# Changing a nanobody against holo-[acyl-carrier-protein] synthase

The target is bacterial holo-[acyl-carrier-protein] synthase.

Target sequence: MMKQLGVDIVAVARIRTLGERYGERFLNRVYSASELSTCDRPDRWQCLAGRWAAKEAVIKLLPSRDLPTLREVEIAPGPEGAPIAVIRGTPWFNCSLSISHERDYAVAVAMVIQGEYGSMYESGDS

Starting nanobody, numbered sequentially along the chain: QVQLVETGGGLVQPGGSLRLSCTASGFTFSIYWMTWYRQAPGKQRELVAVISPDGAKTNYTDSVRGRFTISRDNTKNMVYLQMNSLKPEDTAVYYCNVLGSNSWGQGTQVTVSS

Predicted starting complex, target first:
Amino acid sequence: MMKQLGVDIVAVARIRTLGERYGERFLNRVYSASELSTCDRPDRWQCLAGRWAAKEAVIKLLPSRDLPTLREVEIAPGPEGAPIAVIRGTPWFNCSLSISHERDYAVAVAMVIQGEYGSMYESGDS
Amino acid sequence: QVQLVETGGGLVQPGGSLRLSCTASGFTFSIYWMTWYRQAPGKQRELVAVISPDGAKTNYTDSVRGRFTISRDNTKNMVYLQMNSLKPEDTAVYYCNVLGSNSWGQGTQVTVSS
Repeated sequence: MMKQLGVDIVAVARIRTLGERYGERFLNRVYSASELSTCDRPDRWQCLAGRWAAKEAVIKLLPSRDLPTLREVEIAPGPEGAPIAVIRGTPWFNCSLSISHERDYAVAVAMVIQGEYGSMYESGDS
Repeated sequence: QVQLVETGGGLVQPGGSLRLSCTASGFTFSIYWMTWYRQAPGKQRELVAVISPDGAKTNYTDSVRGRFTISRDNTKNMVYLQMNSLKPEDTAVYYCNVLGSNSWGQGTQVTVSS
């Protein structure tokens, strides 16, 4: 049975420490080039921590078999603000995703609205 | 504000090819996933193809896989859809968009008919 709600919280300092210690090799294992570019801004580590939390929250919704890696769950920006999970190149329109962060922590919530993941769905017009 | 202009549609025989173009403006094109959708008369708009911001990742709905190719040029803010081996079932108005956007252009009509 697919879970209906996933949540994760991430310490910004954890992401910053790993990024500063291991550099691009670590970052590229978790984030796409596009995600790193999106977070190339003054609040970079909060932005990256938020995406880490979002990836984890999304993964918690998935069946326990054949789970994607963090890198395989890409958090795409939405032009109206809401991020979209793209899993192994497939957008998951039925996953509602929200990210928030403070200076020290980031949190993300992912919720299944309806339907299944993993296939390119015909977009419902709602 | 997102603005999208689709071109390249037309009438073509089954088995033929068309290349659609999409000019995007009003946003930072290079950071967004881009999509092509299509809408046949009386049907809901359906996702056809997606492409990652750097162009390295693509995906397609099953009915077009192997026949259609999405590509992008970030220096020109353009998205393309190369459509080969066209079938009557591909007849639709085709739209490009930013993944997750509800702001639609006018689209471009593709008609595949004998």

All structures and effects described here are unverified predictions from a structural model, not measurements.

## Step 1: Lys57 to Tyr, Leu99 to Phe

Q: Does changing the nanobody's Lys57 to Tyr and Leu99 to Phe leave predicted binding unchanged?

A: No, it falls sharply against the template, the best design so far. In CDR2, Lys57 forms a salt bridge with target Glu74, despite the like-charged Arg71 nearby. In CDR3, Leu99 rests against the target's hydrophobic Ile84, Pro91 and Phe93. The variant cannot be placed reliably, so neither ring can be singled out.

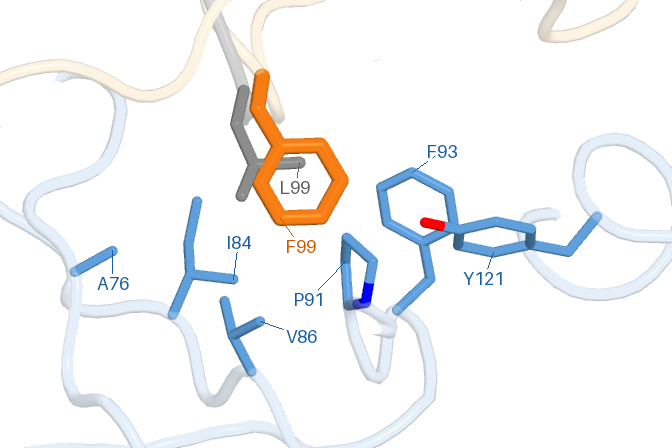
Leu99 to Phe near target Ile84, Pro91 and Phe93, with the old side chain gray, the new one orange and target residues blue. Only one of the repeated predictions is pictured each time, with dashes for its possible hydrogen bonds; a bond that most other predictions lack is treated as absent in the text.

## Step 2: Tyr32 to Thr, Ser101 to Arg

Q: What do Tyr32 to Thr and Ser101 to Arg do to the complex's predicted strength?

A: They weaken it. Tyr32 in CDR1 lies along the target's Pro77, Gly78 and Pro79, a surface suited to a flat ring, whereas the shorter Thr makes no lasting contact. Arg101 in CDR3 only grazes target Pro79 and Glu80. The nanobody shifts, and its Asn59 loses a hydrogen bond to the target's Gly89 backbone.

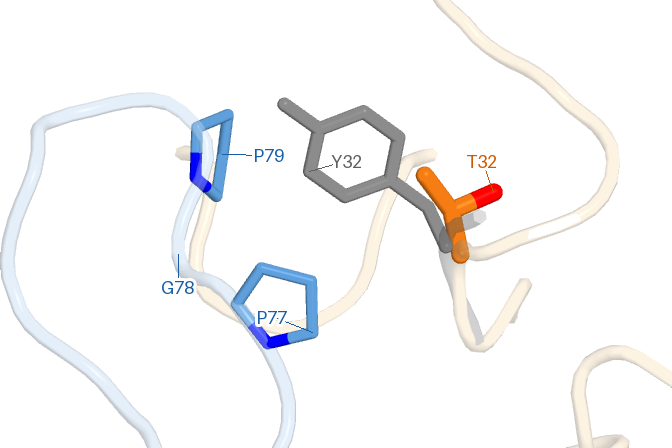
Tyr32 to Thr near target Pro77, Gly78 and Pro79.

## Step 3: Asp54 to Ser, Lys57 to Trp

Q: Is predicted binding worse or better with Asp54 to Ser and Lys57 to Trp?

A: Much worse. Ser54 in CDR2 loses Asp's faint contact with target Ala33 and Ser34. Trp57 leans on target Arg88 and Gly89 but gives up the Glu74 salt bridge, and the nanobody's Asn59 again loses its bond to Gly89. The added packing apparently cannot replace these polar links.

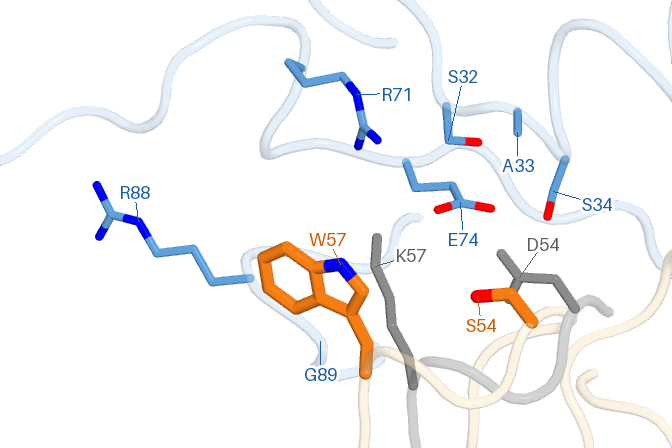
Lys57 to Trp and Asp54 to Ser near target Ser34, Glu74, Arg88 and Gly89.

## Step 4: Trp33 to Tyr, Lys57 to Phe

Q: In short, what is the expected effect of Trp33 to Tyr and Lys57 to Phe?

A: They are expected to diminish binding greatly. Tyr33 in CDR1 keeps Trp's hydrogen bond to target Glu74 and its packing against Glu74, Ala76 and Val86. Phe57 merely brushes target Arg71 and offers Glu74 no polar partner, which may be the larger cost. The bond from nanobody Asn59 to Gly89 also disappears.

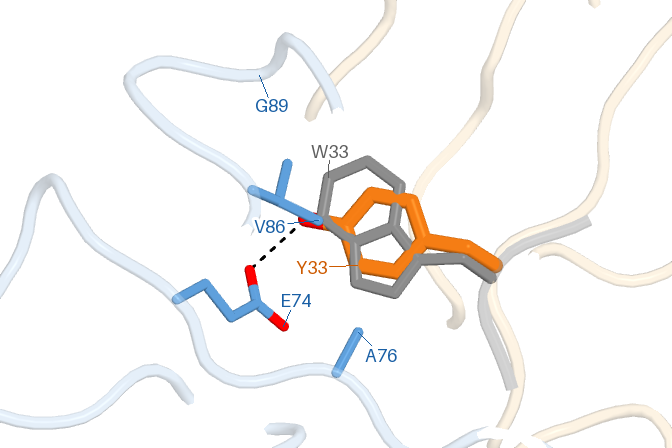
Trp33 to Tyr near target Glu74, Ala76 and Val86.

## Step 5: Tyr32 to Met, Trp33 to Tyr

Q: Do Tyr32 to Met and Trp33 to Tyr leave predicted binding unchanged?

A: No, it goes down. Flexible Met32 reaches target Pro77 and Gly78 but misses Pro79. Tyr33 retains Trp's partners, while nanobody Asn59 loses its bond to Gly89. Reshaping these neighboring rings may disturb the fit some distance away.

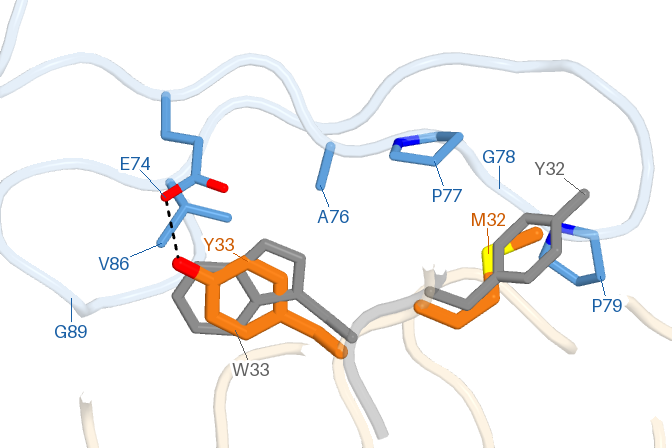
Trp33 to Tyr and Tyr32 to Met near target Glu74, Ala76, Pro77 and Pro79.

## Step 6: Asp54 to Asn, Asn102 to Thr

Q: What do Asp54 to Asn and Asn102 to Thr do to the complex's predicted strength?

A: Nothing notable, so the template stays. Asn54 skims target Ala33 and Ser34 just as Asp does, suggesting that the charge matters little here. Position 102 in CDR3 makes no lasting contact with either side chain.

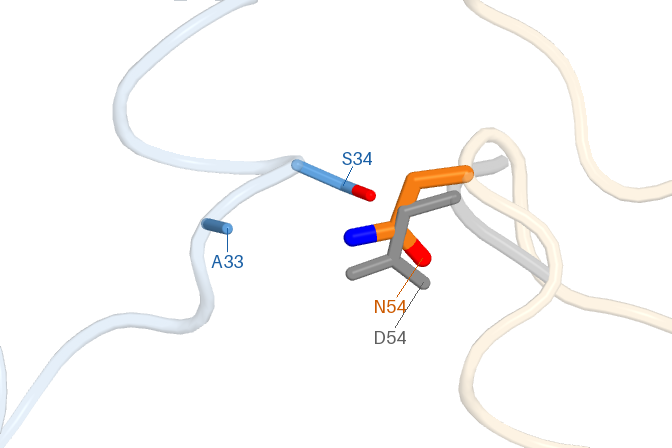
Asp54 to Asn near target Ala33 and Ser34.

## Step 7: Trp33 to Val, Lys57 to Gln

Q: Is predicted binding worse or better with Trp33 to Val and Lys57 to Gln?

A: Far worse, and the model finds no convincing arrangement. Both original residues bond to target Glu74. Val has neither Trp's broad ring nor its hydrogen-bond donor, and neutral Gln cannot form a salt bridge. Altering both links together may leave Glu74 without an effective partner.

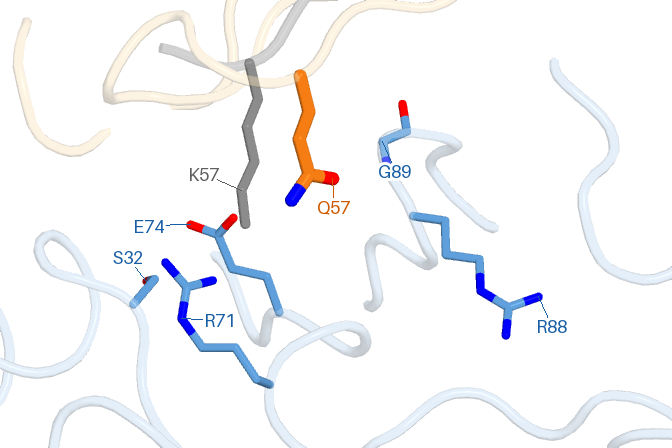
Lys57 to Gln near target Arg71, Glu74 and Arg88.

## Step 8: Gly100 to Tyr, Ser101 to Tyr

Q: Briefly, how are Gly100 to Tyr and Ser101 to Tyr expected to affect binding?

A: They are expected to diminish it severely, leaving no dependable docking. Both small CDR3 residues lightly touch target Pro79, and Gly100 also grazes Ile84. Two rings may not fit, or the loop may need glycine's backbone flexibility.

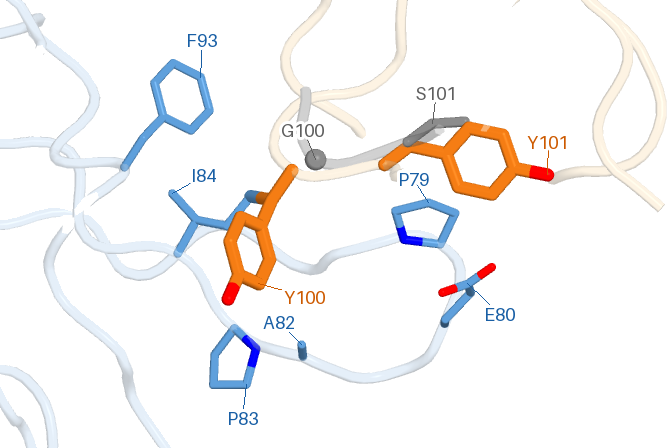
Gly100 to Tyr and Ser101 to Tyr near target Pro79 and Ile84.

## Step 9: Trp33 to Tyr, Asn59 to Gln

Q: Do Trp33 to Tyr and Asn59 to Gln leave predicted binding unchanged?

A: No, it drops. Tyr33 again preserves Trp's contacts. Asn59 in CDR2 hydrogen-bonds to Thr90 and the Gly89 backbone in a target loop. Gln, one carbon longer, bonds to the Arg88 backbone instead and rests against Gly89. Asn's reach seems to suit this loop, though Tyr33 may share the cost.

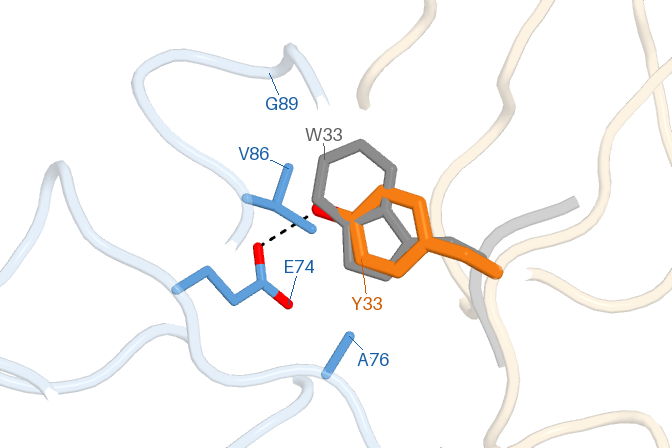
Trp33 to Tyr near target Glu74, Ala76, Val86 and Gly89.

## Step 10: Asp54 to Asn, Leu99 to Gly

Q: What do Asp54 to Asn and Leu99 to Gly do to the complex's predicted strength?

A: They weaken it. Gly99 leaves only glancing contacts where Leu covers the hydrophobic patch, and Asn54 drifts off the target. The nanobody shifts, its Trp33 trading packing against target Glu74 and Ala76 for Pro91. Since Asn54 is tolerated in step 6, losing Leu is the likelier cause.

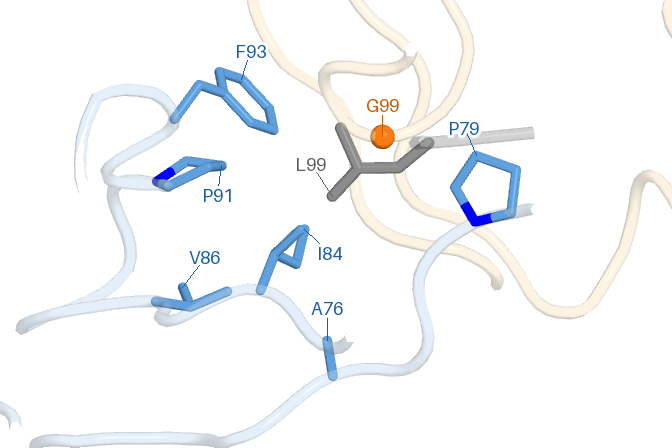
Leu99 to Gly near target Ile84, Pro91 and Phe93.

## Step 11: Ser52 to Asn, Ala56 to Gly

Q: Is predicted binding worse or better with Ser52 to Asn and Ala56 to Gly?

A: Better, and both changes enter the template. Neither original CDR2 residue has a lasting target contact. Asn52 now just reaches target Ser34, while Gly56 stays clear. So little contact does not explain the gain, though glycine might help the loop turn.

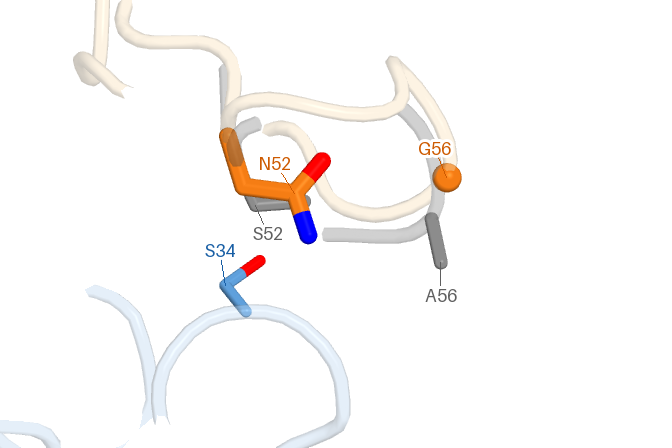
Ser52 to Asn and Ala56 to Gly near target Ser34.

## Step 12: Ile31 to Tyr, Pro53 to Ser

Q: What is the expected effect of Ile31 to Tyr and Pro53 to Ser?

A: They are expected to enhance binding, and both are carried forward. In CDR1, Ile31 only grazes target Pro77, whereas the larger Tyr settles against Pro77 and Thr38. In CDR2, Ser53 replaces proline's packing against target Ser34 with a hydrogen bond. Either could contribute, and together they apparently outweigh nanobody Tyr32 losing its hold on Pro79.

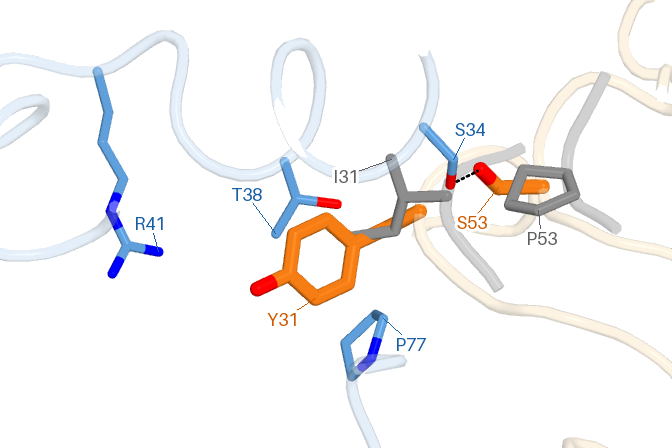
Ile31 to Tyr and Pro53 to Ser near target Ser34, Thr38 and Pro77.

## Step 13: Tyr32 to Leu, Asn59 to Ser

Q: Do Tyr32 to Leu and Asn59 to Ser leave predicted binding unchanged?

A: No, it falls steeply. Leu32 loses the ring's contact with target Pro77 and Gly78, suggesting that hydrophobicity alone is insufficient. The shorter Ser59 still bonds to the target's Gly89 backbone but misses Thr90. A new hydrogen bond from framework Gln44 to target Glu122 does not compensate.

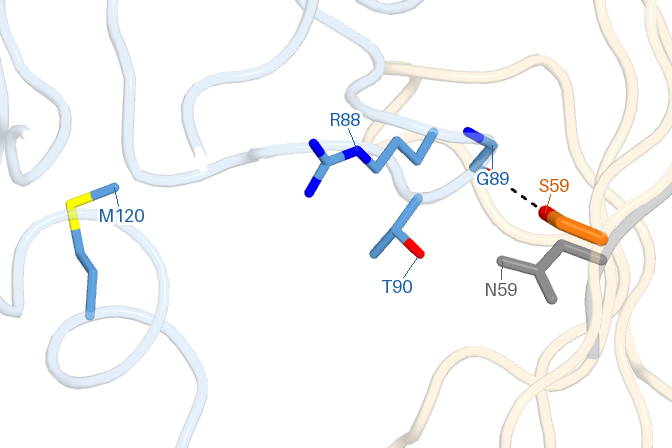
Asn59 to Ser near target Gly89 and Thr90.

## Step 14: Trp33 to Leu, Gly100 to Arg

Q: What do Trp33 to Leu and Gly100 to Arg do to the complex's predicted strength?

A: They weaken it greatly, and no trustworthy complex emerges. Leu offers less surface than Trp to target Glu74, Ala76 and Val86. Arg adds bulk and charge where Gly100 skims the target's nonpolar Pro79, Ile84 and Phe93. Either could be responsible.

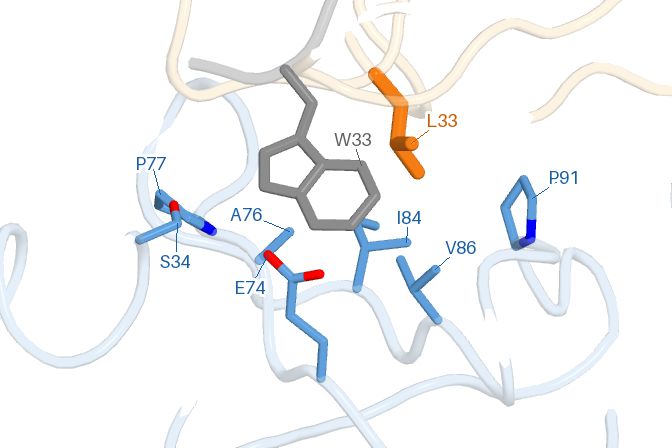
Trp33 to Leu near target Glu74, Ala76 and Val86.

## Step 15: Tyr32 to Gly, Gly100 to Leu

Q: Is predicted binding worse or better with Tyr32 to Gly and Gly100 to Leu?

A: Much worse, with no reliable placement. Gly32 removes the ring that covers target Pro77 and Gly78, and Leu100 may crowd Pro79 and Ile84. Aromatic, charged and aliphatic replacements for Gly100 all fare poorly, hinting at limited room, although each has a companion change.

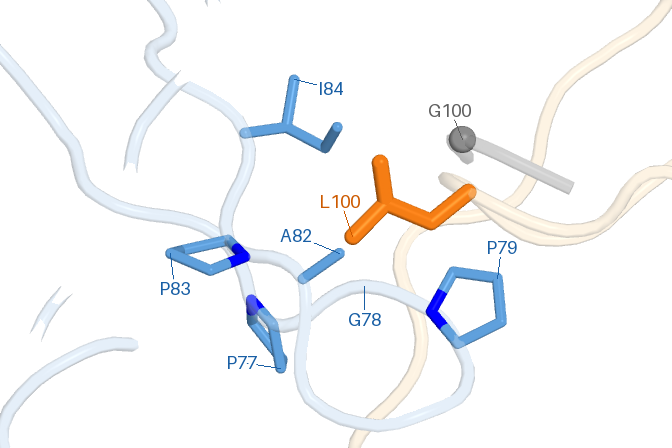
Gly100 to Leu, laid onto the template's pose, near target Pro79 and Ile84.

## Step 16: Asp54 to Thr, Lys57 to Thr

Q: Put briefly, what is the expected effect of Asp54 to Thr and Lys57 to Thr?

A: They are expected to enhance binding, and both join the template. Asp54 only brushes target Ala33, while Thr, with its methyl group, nestles against Ala33 and Ser34. Thr57 replaces the Glu74 salt bridge with a hydrogen bond. Nanobody Asn52 now also bonds to Glu74 and presses against Ser34. Position 57 therefore seems to need a well-placed polar group more than a positive charge.

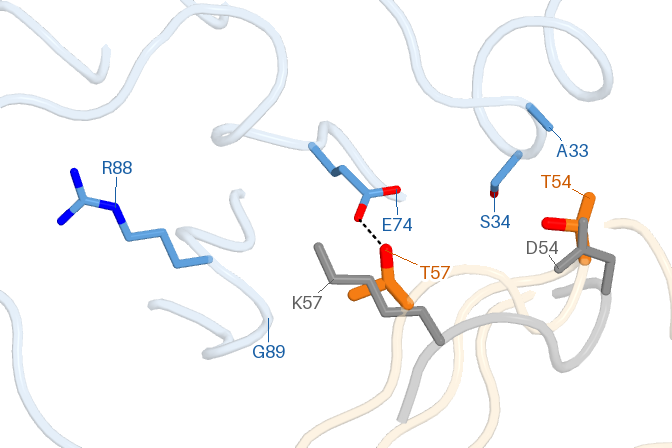
Lys57 to Thr and Asp54 to Thr near target Ala33, Ser34 and Glu74.

## Step 17: Thr54 to Ile, Leu99 to Phe

Q: Do Thr54 to Ile and Leu99 to Phe leave predicted binding unchanged?

A: No, it goes down. Ile54 keeps Thr's contacts. Phe99 adds target Ala76 and Val86 to Leu's partners, but nanobody Leu47 and Val50 lose their packing against Pro91. The larger ring may prop the surfaces apart, although the hydroxyl lost at 54 could also matter.

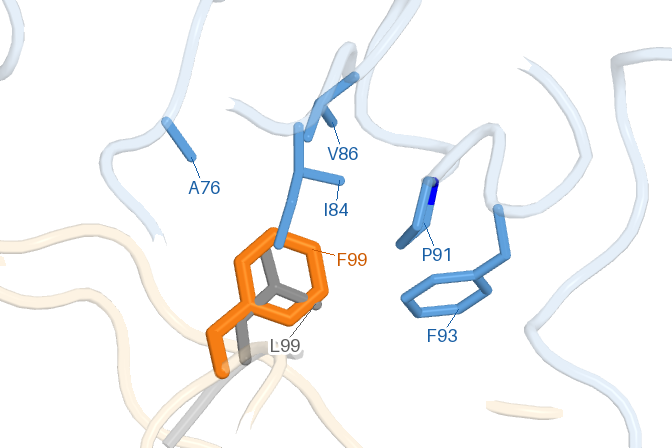
Leu99 to Phe near target Ala76, Ile84, Val86, Pro91 and Phe93.

## Step 18: Tyr32 to Gly, Leu99 to Asp

Q: What do Tyr32 to Gly and Leu99 to Asp do to the complex's predicted strength?

A: They weaken it drastically, and the binding arrangement becomes uncertain. Gly32 removes the ring from target Pro77. Asp99 would put a charge against Ile84, Pro91 and Phe93, where shedding its water is probably costly.

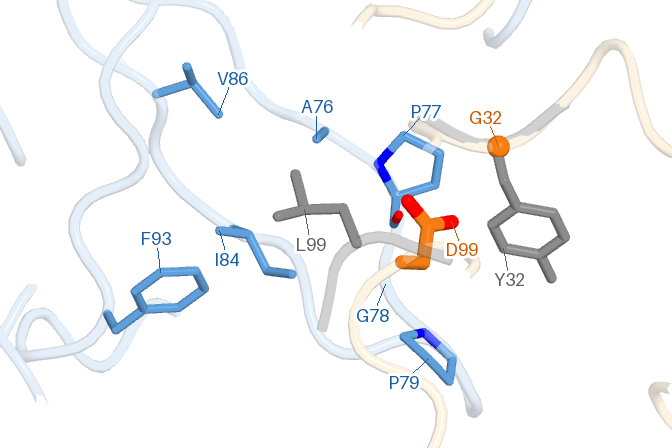
Leu99 to Asp and Tyr32 to Gly, laid onto the template's pose, near target Pro77, Ile84 and Phe93.

## The resulting design

The best design is the template from step 16, with a confidently modelled interface and far better predicted binding than the start. It carries Ile31 to Tyr, Ser52 to Asn, Pro53 to Ser, Asp54 to Thr, Ala56 to Gly and Lys57 to Thr.

Final sequence: QVQLVETGGGLVQPGGSLRLSCTASGFTFSYYWMTWYRQAPGKQRELVAVINSTGGTTNYTDSVRGRFTISRDNTKNMVYLQMNSLKPEDTAVYYCNVLGSNSWGQGTQVTVSS

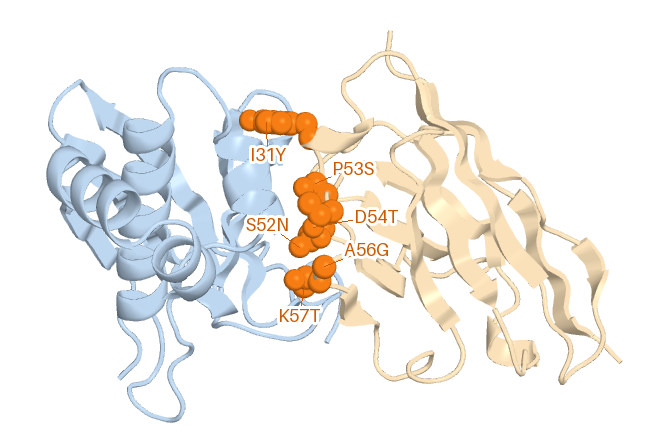
The final complex, with the target pale blue, the nanobody pale orange and side chains that differ from the start as orange spheres.

## What this target wants from a binder

The predictions favor aromatic rings in CDR1: Tyr31 against target Thr38 and Pro77, Tyr32 against Pro77, and Trp33 across Glu74, Ala76 and Val86, with a hydrogen bond to Ser34.

In CDR2, they favor compact, neutral, polar side chains. Asn52 and Thr57 bond to target Glu74, Ser53 and Thr54 meet the helix at Ala33 and Ser34, and Asn59 bonds to Gly89 and Thr90.

On the target's hydrophobic patch of Ile84, Pro91 and Phe93, they favor a medium-sized nonpolar residue, Leu99, with nanobody Leu47 and Val50 also covering Pro91.

They disfavor replacing Tyr32, Trp33 or Asn59, putting a ring at 57, enlarging Gly100 or Ser101, and making position 99 tiny, bulky or charged. Because every step pairs two changes, these preferences for individual positions remain inferences.